Antibody Fv variants against a Prochlorococcus cupin domain-containing protein

The target, a cupin domain-containing protein from Prochlorococcus: MQSTKQWDGNFLPHYPTSNAEITVLRITIPAGVNLPLHTHPVISAGVILQGTLQLTLQDGTTRLFNQGAALIETVNTVHTGKSLGPKDTVVLVFCAGSKHLPTTVQVKTQAL

The starting Fv, with heavy (HC) and light (LC) chains each numbered sequentially: VH: QITLKESGPTLVKPTQTLTLTCTVSGFSLTLYAVHWIRQPPGKALEWLGVIFILGKKKYNAAFMSRLTITKDNSKNQVVLTMNNMDPVDTATYYCARSDIPSMALDYWGQGTLVTVSS VL: DIQMTQSPSSLSASVGDRVTITCKASQDVYQLLAWYQQKPGKAPKLLIYDATKLQTGVPDRFSGSGYGTDFTFTISSLQPEDIATYFCQQVHEFPTTFGQGTKLEIK

Here is the predicted structure of the unmutated complex.
Amino acid sequence: MQSTKQWDGNFLPHYPTSNAEITVLRITIPAGVNLPLHTHPVISAGVILQGTLQLTLQDGTTRLFNQGAALIETVNTVHTGKSLGPKDTVVLVFCAGSKHLPTTVQVKTQAL
Amino acid sequence: QITLKESGPTLVKPTQTLTLTCTVSGFSLTLYAVHWIRQPPGKALEWLGVIFILGKKKYNAAFMSRLTITKDNSKNQVVLTMNNMDPVDTATYYCARSDIPSMALDYWGQGTLVTVSS
Amino acid sequence: DIQMTQSPSSLSASVGDRVTITCKASQDVYQLLAWYQQKPGKAPKLLIYDATKLQTGVPDRFSGSGYGTDFTFTISSLQPEDIATYFCQQVHEFPTTFGQGTKLEIK
């Protein structure tokens, strides 16, 4: 996969210009689990190693990523994810960010 | 206590425009999507559309040409407008809420029967 | 559009019986399926979401199973207050669609 666009169709921001930090994560999401609403302040791309991941924006825009699918995450856009069964979802994620930025920021709400 | 309540006319003449208001309590329209669903007498439920927390809408294509959903977060109101009513549109109209992850309709209004006849 | 087919369309059972209702989707909906109860003259009530998860406040005699296209709703021991029409809904894609319903009566 090669793209200038995030999975939601919007363009990626610029790469960080200083204090570059690469983070590599292997994330396991148990089948049926809903992730909290969150944002990513850094550019990231991932591959679904196992299972199926559903990603949903606050405007209802939804995409499914099956095993083997690659995706480019949204940057600074509120979204959530759901691990669709029957297997756990395993994602390998590469984050291109800056040393002072977290890879994920939860959005605090009264209810989800 | 979470509640939704539909209000508006119960009798509409053919070709007229139906306007229904869903008034919500016990939750915020900034946190939950609101759907409109109808049920013709003795028939299955039909999903009409949804308005999401940021105001984006999705409509059932079968009704899209004559359907509008709007909301006012500060008034706790969601408004359905349906143009060019026909006797086949006679149904009980419901509003219901969902959260984004599940999209299941966890709370429904009591419904309002709308009859379309001359 | 995804069509949801329920069976049976109606059934009669005795108090204490195990009741099973099925729902079939025309396309894969994963676990993105809900079950509702609708009593005469009342709004629907959510019982099950994500195919198997019990909604808060719903008695545990109600359960759901299935994944993909074939789903089952079960009442383990029928109670008199369970007289209602039951229906499924897929929430995988818009327009979200409902089964035609199963009318449950007590003998």
């Amino acid at each position: 996969m090669q793209s200038t666009k995030q999975w939601d169709g919007n363009f990626l921001p610029h790469y960080p210009t200083s204090n570059a930090e690469i983070t590599v994560l292997r994330i396991t999401i148990p089948a049926g689990v809903n992730l909290p609403l969150h944002t990513h302040p850094v550019i990231s791309a991932g591959v679904i190693l196992q299972g199926t991941l559903q990603l949903t924006l606050q405007d209802g825009t939804t995409r499914l990523f099956n095993q083997g699918a690659a995706l480019i995450e949204t940057v600074n856009t509120v979204h959530t994810g759901k691990s669709l069964g029957p297997k756990d979802t395993v994602v390998l994620v590469f984050c291109a960010g800056s040393k002072h930025l977290p890879t994920t920021v939860q959005v605090k709400t009264q209810a989800l | 206590q979470i509640t939704l309540k539909e209000s508006g006319p119960t009798l509409v003449k053919p070709t007229q425009t139906l306007t229904l208001t869903c008034t919500v309590s016990g939750f915020s329209l900034t946190l939950y999507a609101v759907h409109w669903i109808r049920q013709p007498p003795g028939k299955a439920l039909e999903w009409l559309g949804v308005i999401f927390i940021l105001g984006k809408k999705k409509y059932n294509a079968a009704f899209m040409s004559r359907l509008t959903i709007t909301k006012d977060n500060s008034k706790n109101q969601v408004v359905l407008t349906m143009n060019n009513m026909d006797p086949v549109d006679t149904a009980t109209y419901y509003c219901a809420r969902s959260d984004i992850p599940s999209m299941a309709l966890d709370y429904w209004g009591q419904g309002t029967l709308v009859t379309v006849s001359s | 559009d995804i069509q949801m087919t329920q069976s049976p369309s109606s059934l009669s059972a005795s108090v204490g019986d195990r009741v099973t209702i099925t729902c079939k989707a025309s396309q894969d909906v994963y676990q993105l399926l809900a079950w509702y109860q609708q009593k005469p003259g009342k709004a629907p009530k959510l019982l099950i979401y994500d195919a198997t998860k019990l909604q808060t406040g719903v008695p545990d005699r109600f359960s759901g199973s299935g994944y993909g296209t074939d789903f089952t709703f079960t009442i383990s021991s029928l109670q008199p207050e369970d007289i209602a029409t039951y229906f499924c809904q897929q929430v995988h894609e818009f327009p979200t669609t409902f089964g035609q319903g199963t009318k449950l009566e007590i003998k």

All structures and binding outcomes here are computed predictions, and none is an experimental measurement.

1. HC Pro101Phe, placed in the starting design, shifts predicted binding very favorably. In CDR-H3, proline rests against target Asn34, whereas phenylalanine reaches target Leu37 and Thr80 and keeps the hydrogen bond from its backbone to target Lys82. The larger ring probably buries more nonpolar surface. This variant becomes the current lead.

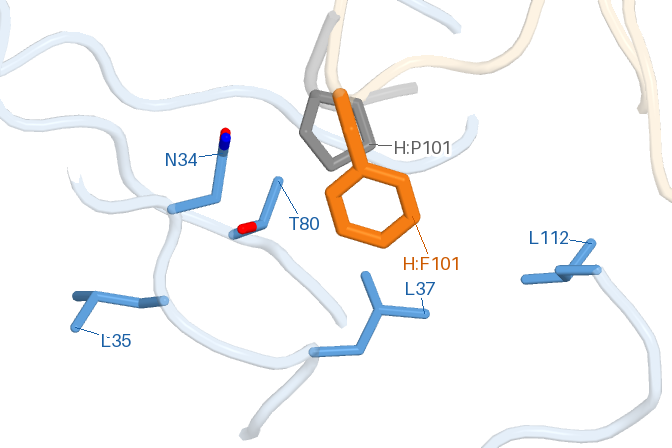
HC Pro101Phe, with the old side chain gray, the new one orange, and target residues including Asn34, Leu37 and Thr80 blue. These views use one predicted model apiece and draw its polar contacts as dashes; some don't hold up in repeat predictions, and the text doesn't count them.

2. Predicted binding after HC Ile100Val + LC Tyr30Trp is greatly reduced. In the lead, HC Ile100 touches target Thr56 and Thr80, and LC Tyr30, in CDR-L1, lies against target Leu64 and Leu84. The variant cannot be placed reliably. Valine may be too short or tryptophan too bulky, and neither is kept.

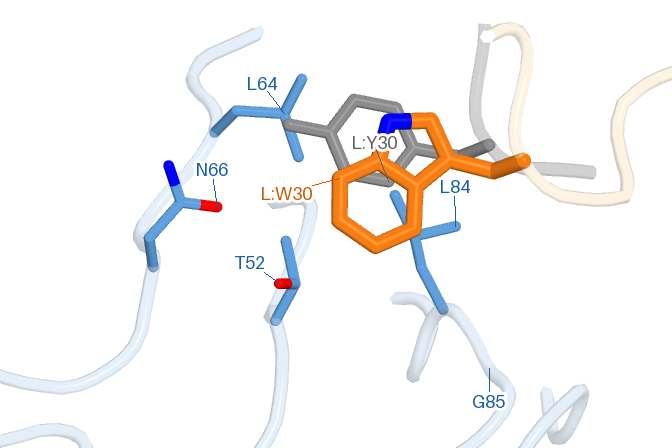
LC Tyr30Trp near target Thr52, Leu64 and Leu84.

3. HC Ala33His + LC Gln31Ile is predicted to be affinity-enhancing. In CDR-H1, histidine grazes target Gln58, where alanine has no stable contact. In CDR-L1, isoleucine gives up glutamine's hydrogen bonds to the target backbone at Ser83 and Leu84 but still packs against that leucine. A nonpolar partner may suit it better, although neither swap is tested alone. Both enter the current lead.

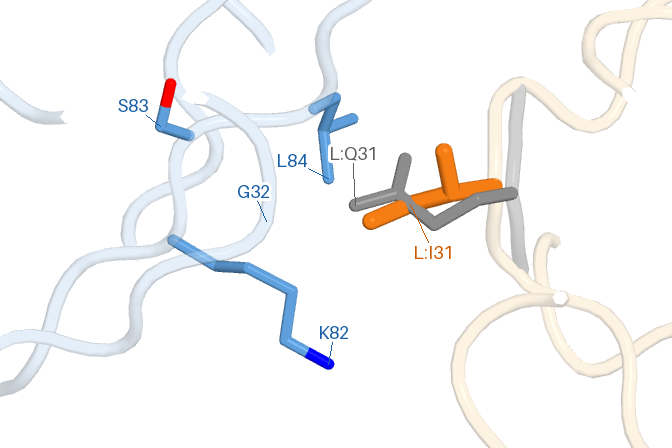
LC Gln31Ile near target Lys82, Ser83 and Leu84.

4. LC Asp50Gly, placed in the current lead, shifts modelled binding very unfavorably. This CDR-L2 aspartate lies against target Lys82 and forms a salt bridge with it. With glycine, no dependable binding geometry emerges. Losing the charge pair is the likely cause, though added loop flexibility could contribute. The aspartate stays.

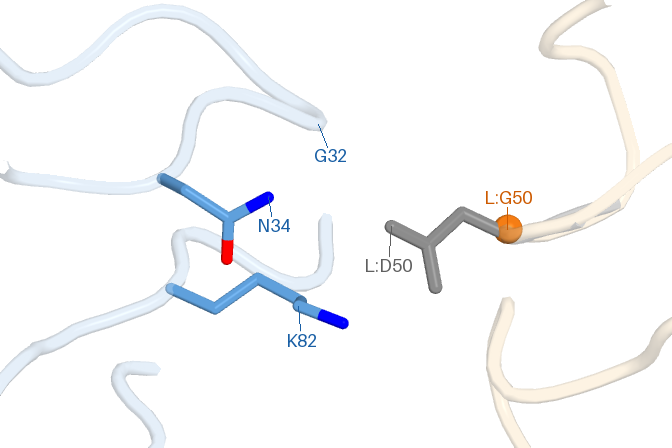
LC Asp50Gly, overlaid on the lead's pose, near target Gly32, Asn34 and Lys82.

5. Computed binding after HC Leu31Gln + LC Leu32Gln is reduced. The HC swap, in CDR-H1, replaces a glancing contact with target Leu112 by a hydrogen bond to the backbone of target Gln110. The LC swap keeps contact with target Leu84 and adds a hydrogen bond to target Gln54, while LC Asp50 and Lys53 lose packing. The new bonds may not repay the cost of stripping water from the amides. The lead is unchanged.

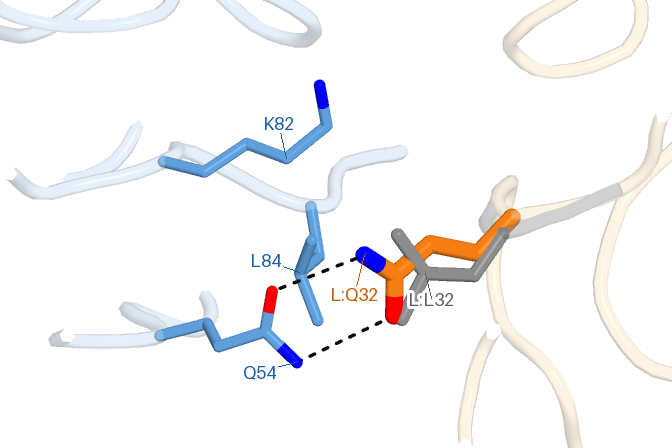
LC Leu32Gln near target Gln54, Lys82 and Leu84.

6. LC Ile31Asn + LC Asp50Thr is classed as strongly affinity-reducing in the prediction. The swaps remove a nonpolar partner for target Leu84 and the charge that pairs with target Lys82, and the new arrangement is uncertain. The result agrees with variant 4, although the asparagine's share is unknown. Both swaps are dropped.

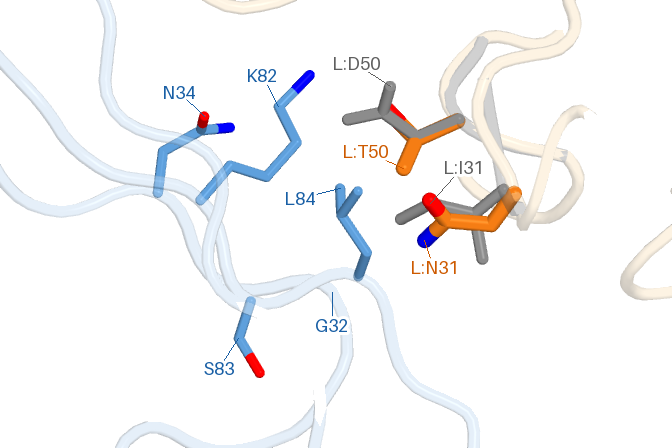
LC Ile31Asn + LC Asp50Thr, overlaid on the lead's pose, near target Lys82 and Leu84.

7. LC Tyr30Asn + LC Lys53Ser shifts the lead's predicted binding sharply for the worse. The tyrosine spans target Thr52, Leu64 and Leu84, while the CDR-L2 lysine touches target Gly32 and hydrogen-bonds to its backbone. Shorter side chains plausibly fall short of these partners, but the modelled complex is too uncertain to show it. The lead stands.

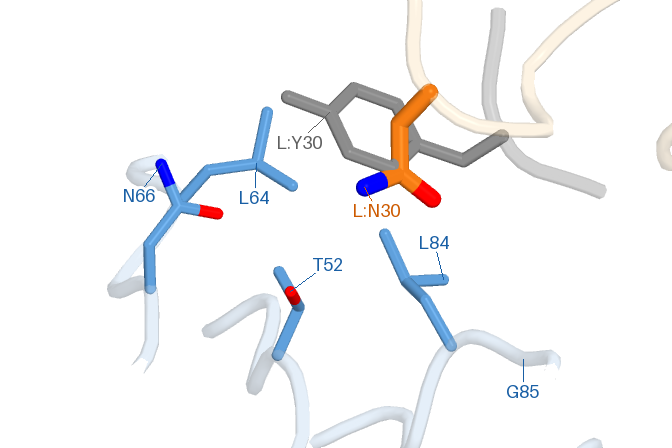
LC Tyr30Asn near target Thr52, Leu64 and Leu84.

8. Expected binding after LC Lys53Ser alone is reduced. Serine makes no lasting target contact, apparently lacking the reach to target Gly32, and LC Asp50 loses its packing against target Lys82. The decline is smaller than in variant 7, which suggests that LC Tyr30Asn does additional harm there. The lysine is retained.

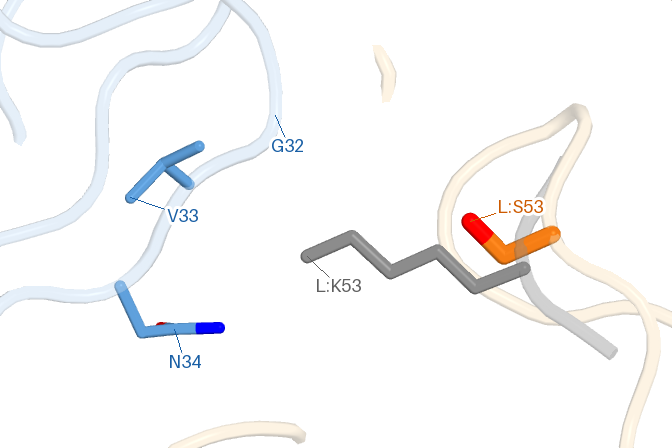
LC Lys53Ser near target Gly32, Val33 and Asn34.

9. LC Leu32Gln + LC Lys53His is predicted to be strongly affinity-reducing. Glutamine again touches target Leu84 and bonds to target Gln54, but histidine loses lysine's hold on target Gly32. Packing also disappears between HC Phe101 and target Leu37, and between LC Asp50 and target Lys82. As in variant 5, a new hydrogen bond seems unable to offset losses elsewhere. Neither swap is kept.

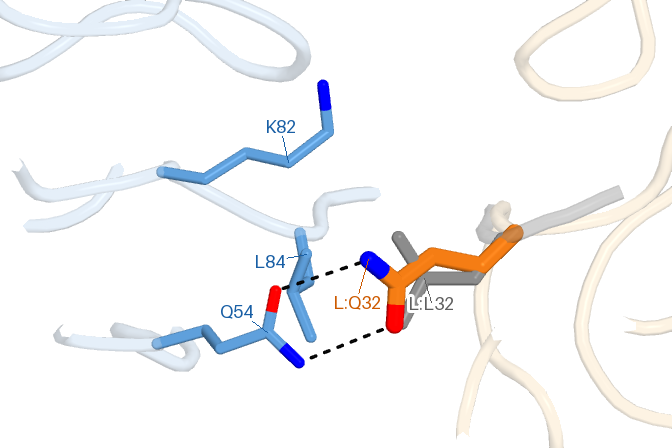
LC Leu32Gln beside target Gln54, Lys82 and Leu84.

10. HC Ile100Trp + LC Tyr30Ile, introduced into the current lead, shifts computed binding very unfavorably. The isoleucine against target Leu37 gives way to a bulky ring, and the ring covering target Thr52, Leu64 and Leu84 to a smaller branched group. Without a trustworthy structure, crowding at one site and lost coverage at the other remain conjectures. The lead stays.

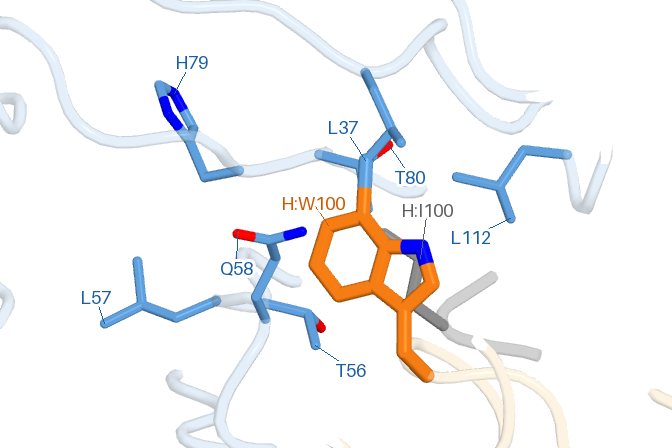
HC Ile100Trp near target Leu37, Thr56, Gln58 and Thr80.

11. Predicted binding after HC Phe101Asp is reduced. Aspartate hydrogen-bonds to target Asn34, but forfeits the ring's packing against target Asn34, Leu37 and Thr80, along with the bond from its own backbone to target Lys82. A short, charged group probably suits this partly nonpolar patch poorly. Phenylalanine remains.

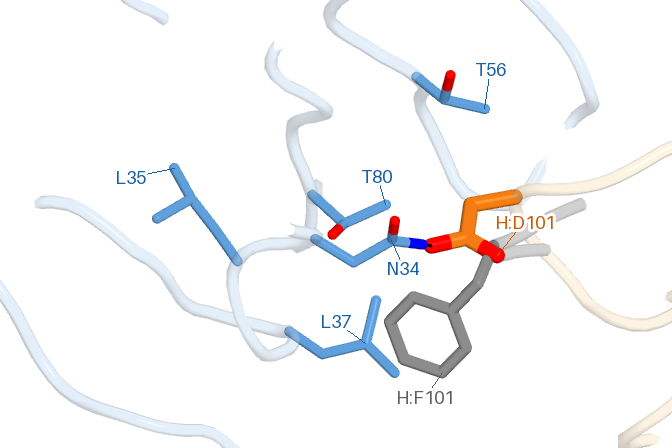
HC Phe101Asp near target Asn34, Leu37 and Thr80.

12. HC Phe52Tyr + HC Phe101Ile is modelled as affinity-reducing. In CDR-H2, tyrosine covers target Asp59 and Gly60 just as phenylalanine does. HC Ile101 retains target Asn34 and Thr80, but loses target Leu37 and its own backbone bond to target Lys82. The contacts point toward HC position 101, without excluding a cost from tyrosine. The pair is set aside.

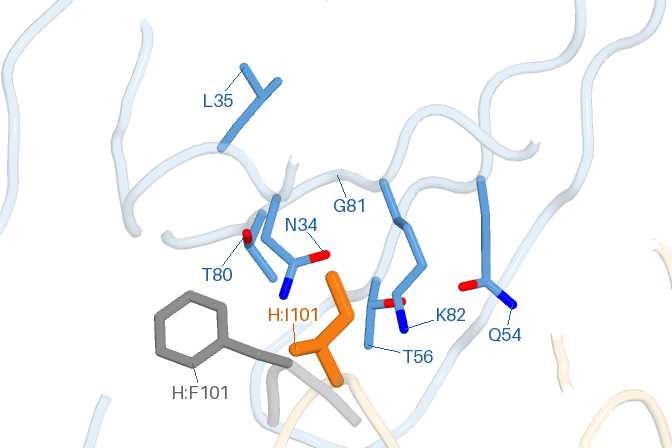
HC Phe101Ile near target Asn34, Thr80 and Lys82.

13. HC Phe52Gly + LC Asp50Ser causes a large unfavorable shift in the lead's predicted binding. Ring packing against target Asp59 and Gly60 is lost, as is the salt bridge to target Lys82. The Fv sits differently, with glycine only brushing target Leu112 and serine finding no steady partner. Removing contacts from both chains probably undermines the original orientation. The lead is retained.

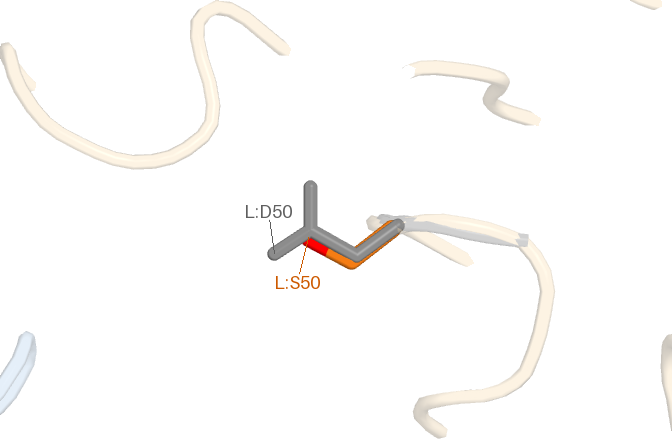
LC Asp50Ser, with the lead overlaid on the new pose and no target residue close enough to draw.

14. Modelled binding after HC Lys56Arg + HC Phe101Gln is essentially unchanged. In CDR-H2, arginine stays against target Asp59, replacing lysine's salt bridge with a hydrogen bond to that residue's backbone. Glutamine loses target Leu37 but keeps target Asn34, Thr80 and the bond to Lys82, and adds a hydrogen bond to the backbone of target Leu35. That bond may compensate for the missing ring, or arginine may. Neither swap is carried forward.

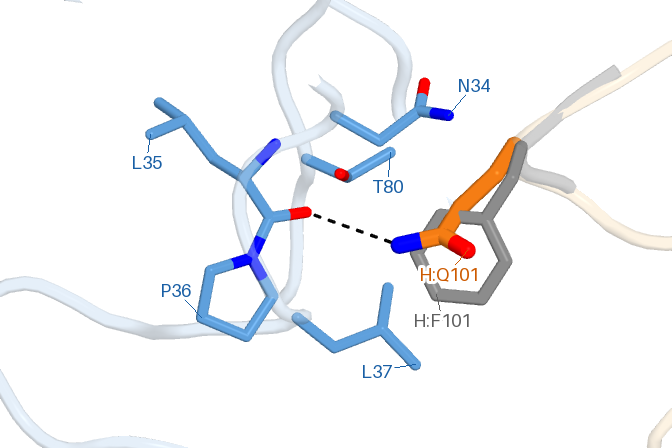
HC Phe101Gln near target Asn34, Leu35, Leu37 and Thr80.

15. HC Ile53Met + HC Ile100Leu is predicted to be affinity-enhancing. Methionine preserves the CDR-H2 contact with target Gln58, while leucine keeps target Leu37 and now reaches Gln58 too. Both swaps remove a branch next to the backbone, which may let nonpolar side chains settle more closely. Their contributions cannot be separated, and both join the current lead.

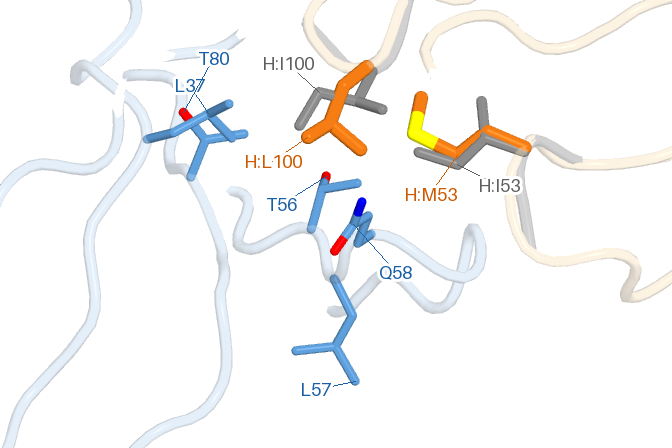
HC Ile53Met + HC Ile100Leu near target Leu37, Thr56 and Gln58.

16. HC Leu100Thr + LC His92Leu, placed in the current lead, leaves predicted binding about where it was. Threonine keeps target Leu37 and Gln58 and adds target Thr56. In CDR-L3, leucine meets target Leu64 as histidine does. Preserved packing may explain the tolerance, though opposite effects could also cancel. The lead does not change.

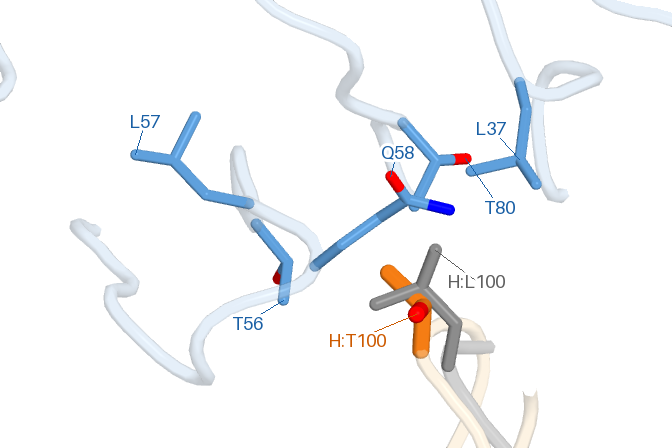
HC Leu100Thr near target Leu37, Thr56 and Gln58.

17. HC Phe101Trp is computed to be roughly affinity-neutral. Tryptophan retains phenylalanine's contacts and adds hydrogen bonds to target Thr80 and the backbone of target Leu35. However, LC Lys53 now lies close to target Lys82, and repulsion between the positive charges may offset the gains. Phenylalanine is kept.

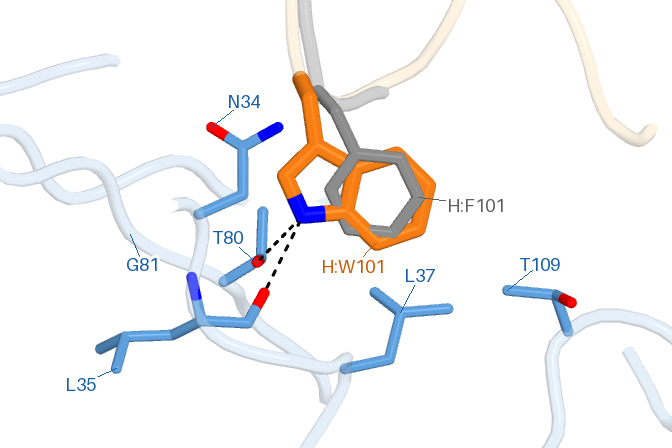
HC Phe101Trp near target Asn34, Leu35, Leu37 and Thr80.

The best design overall is variant 15, which carries HC Ala33His + HC Ile53Met + HC Ile100Leu + HC Pro101Phe + LC Gln31Ile. Its predicted binding is far better than that of the starting design, and its interface is modelled with confidence.

Its sequence: VH: QITLKESGPTLVKPTQTLTLTCTVSGFSLTLYHVHWIRQPPGKALEWLGVIFMLGKKKYNAAFMSRLTITKDNSKNQVVLTMNNMDPVDTATYYCARSDLFSMALDYWGQGTLVTVSS VL: DIQMTQSPSSLSASVGDRVTITCKASQDVYILLAWYQQKPGKAPKLLIYDATKLQTGVPDRFSGSGYGTDFTFTISSLQPEDIATYFCQQVHEFPTTFGQGTKLEIK

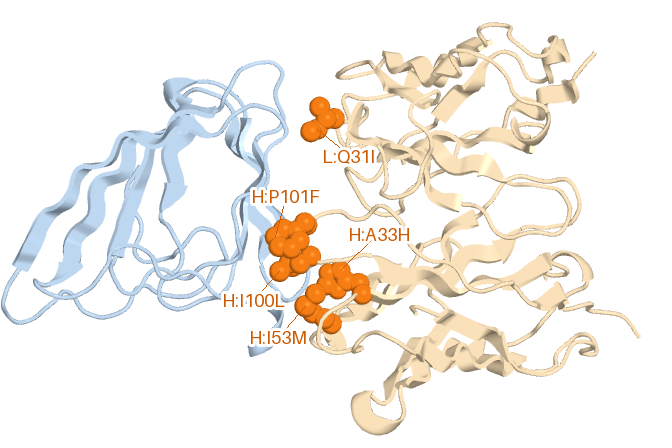
The whole final complex, with the target pale blue, the Fv pale orange and side chains that differ from the start as orange spheres.

On the heavy chain, the predictions favor an aromatic residue at position 101 that covers target Asn34, Leu37 and Thr80 while its backbone bonds to target Lys82. Phenylalanine and tryptophan fare alike, and glutamine matches them when paired with HC Arg56. A medium-sized side chain at HC 100 fits between target Leu37 and Gln58, while the nonpolar HC Phe52, Met53 and Leu54 cover the target stretch from Gln58 to Gly60.

On the light chain, they favor the negative charge of Asp50 opposite target Lys82, and the long hydrogen-bond donor Lys53 reaching target Gly32. Single swaps support both. LC Tyr30, Ile31 and Leu32 supply aromatic and aliphatic packing around target Leu84, though the evidence there comes from paired swaps.

The predictions argue against removing the charge at LC 50, shortening LC 53, or placing proline or aspartate at HC 101. Replacing LC Tyr30 also looks risky, since every pair that does so fares much worse. Across these variants, hydrogen bonds gained at the expense of packing bring no improvement in predicted binding.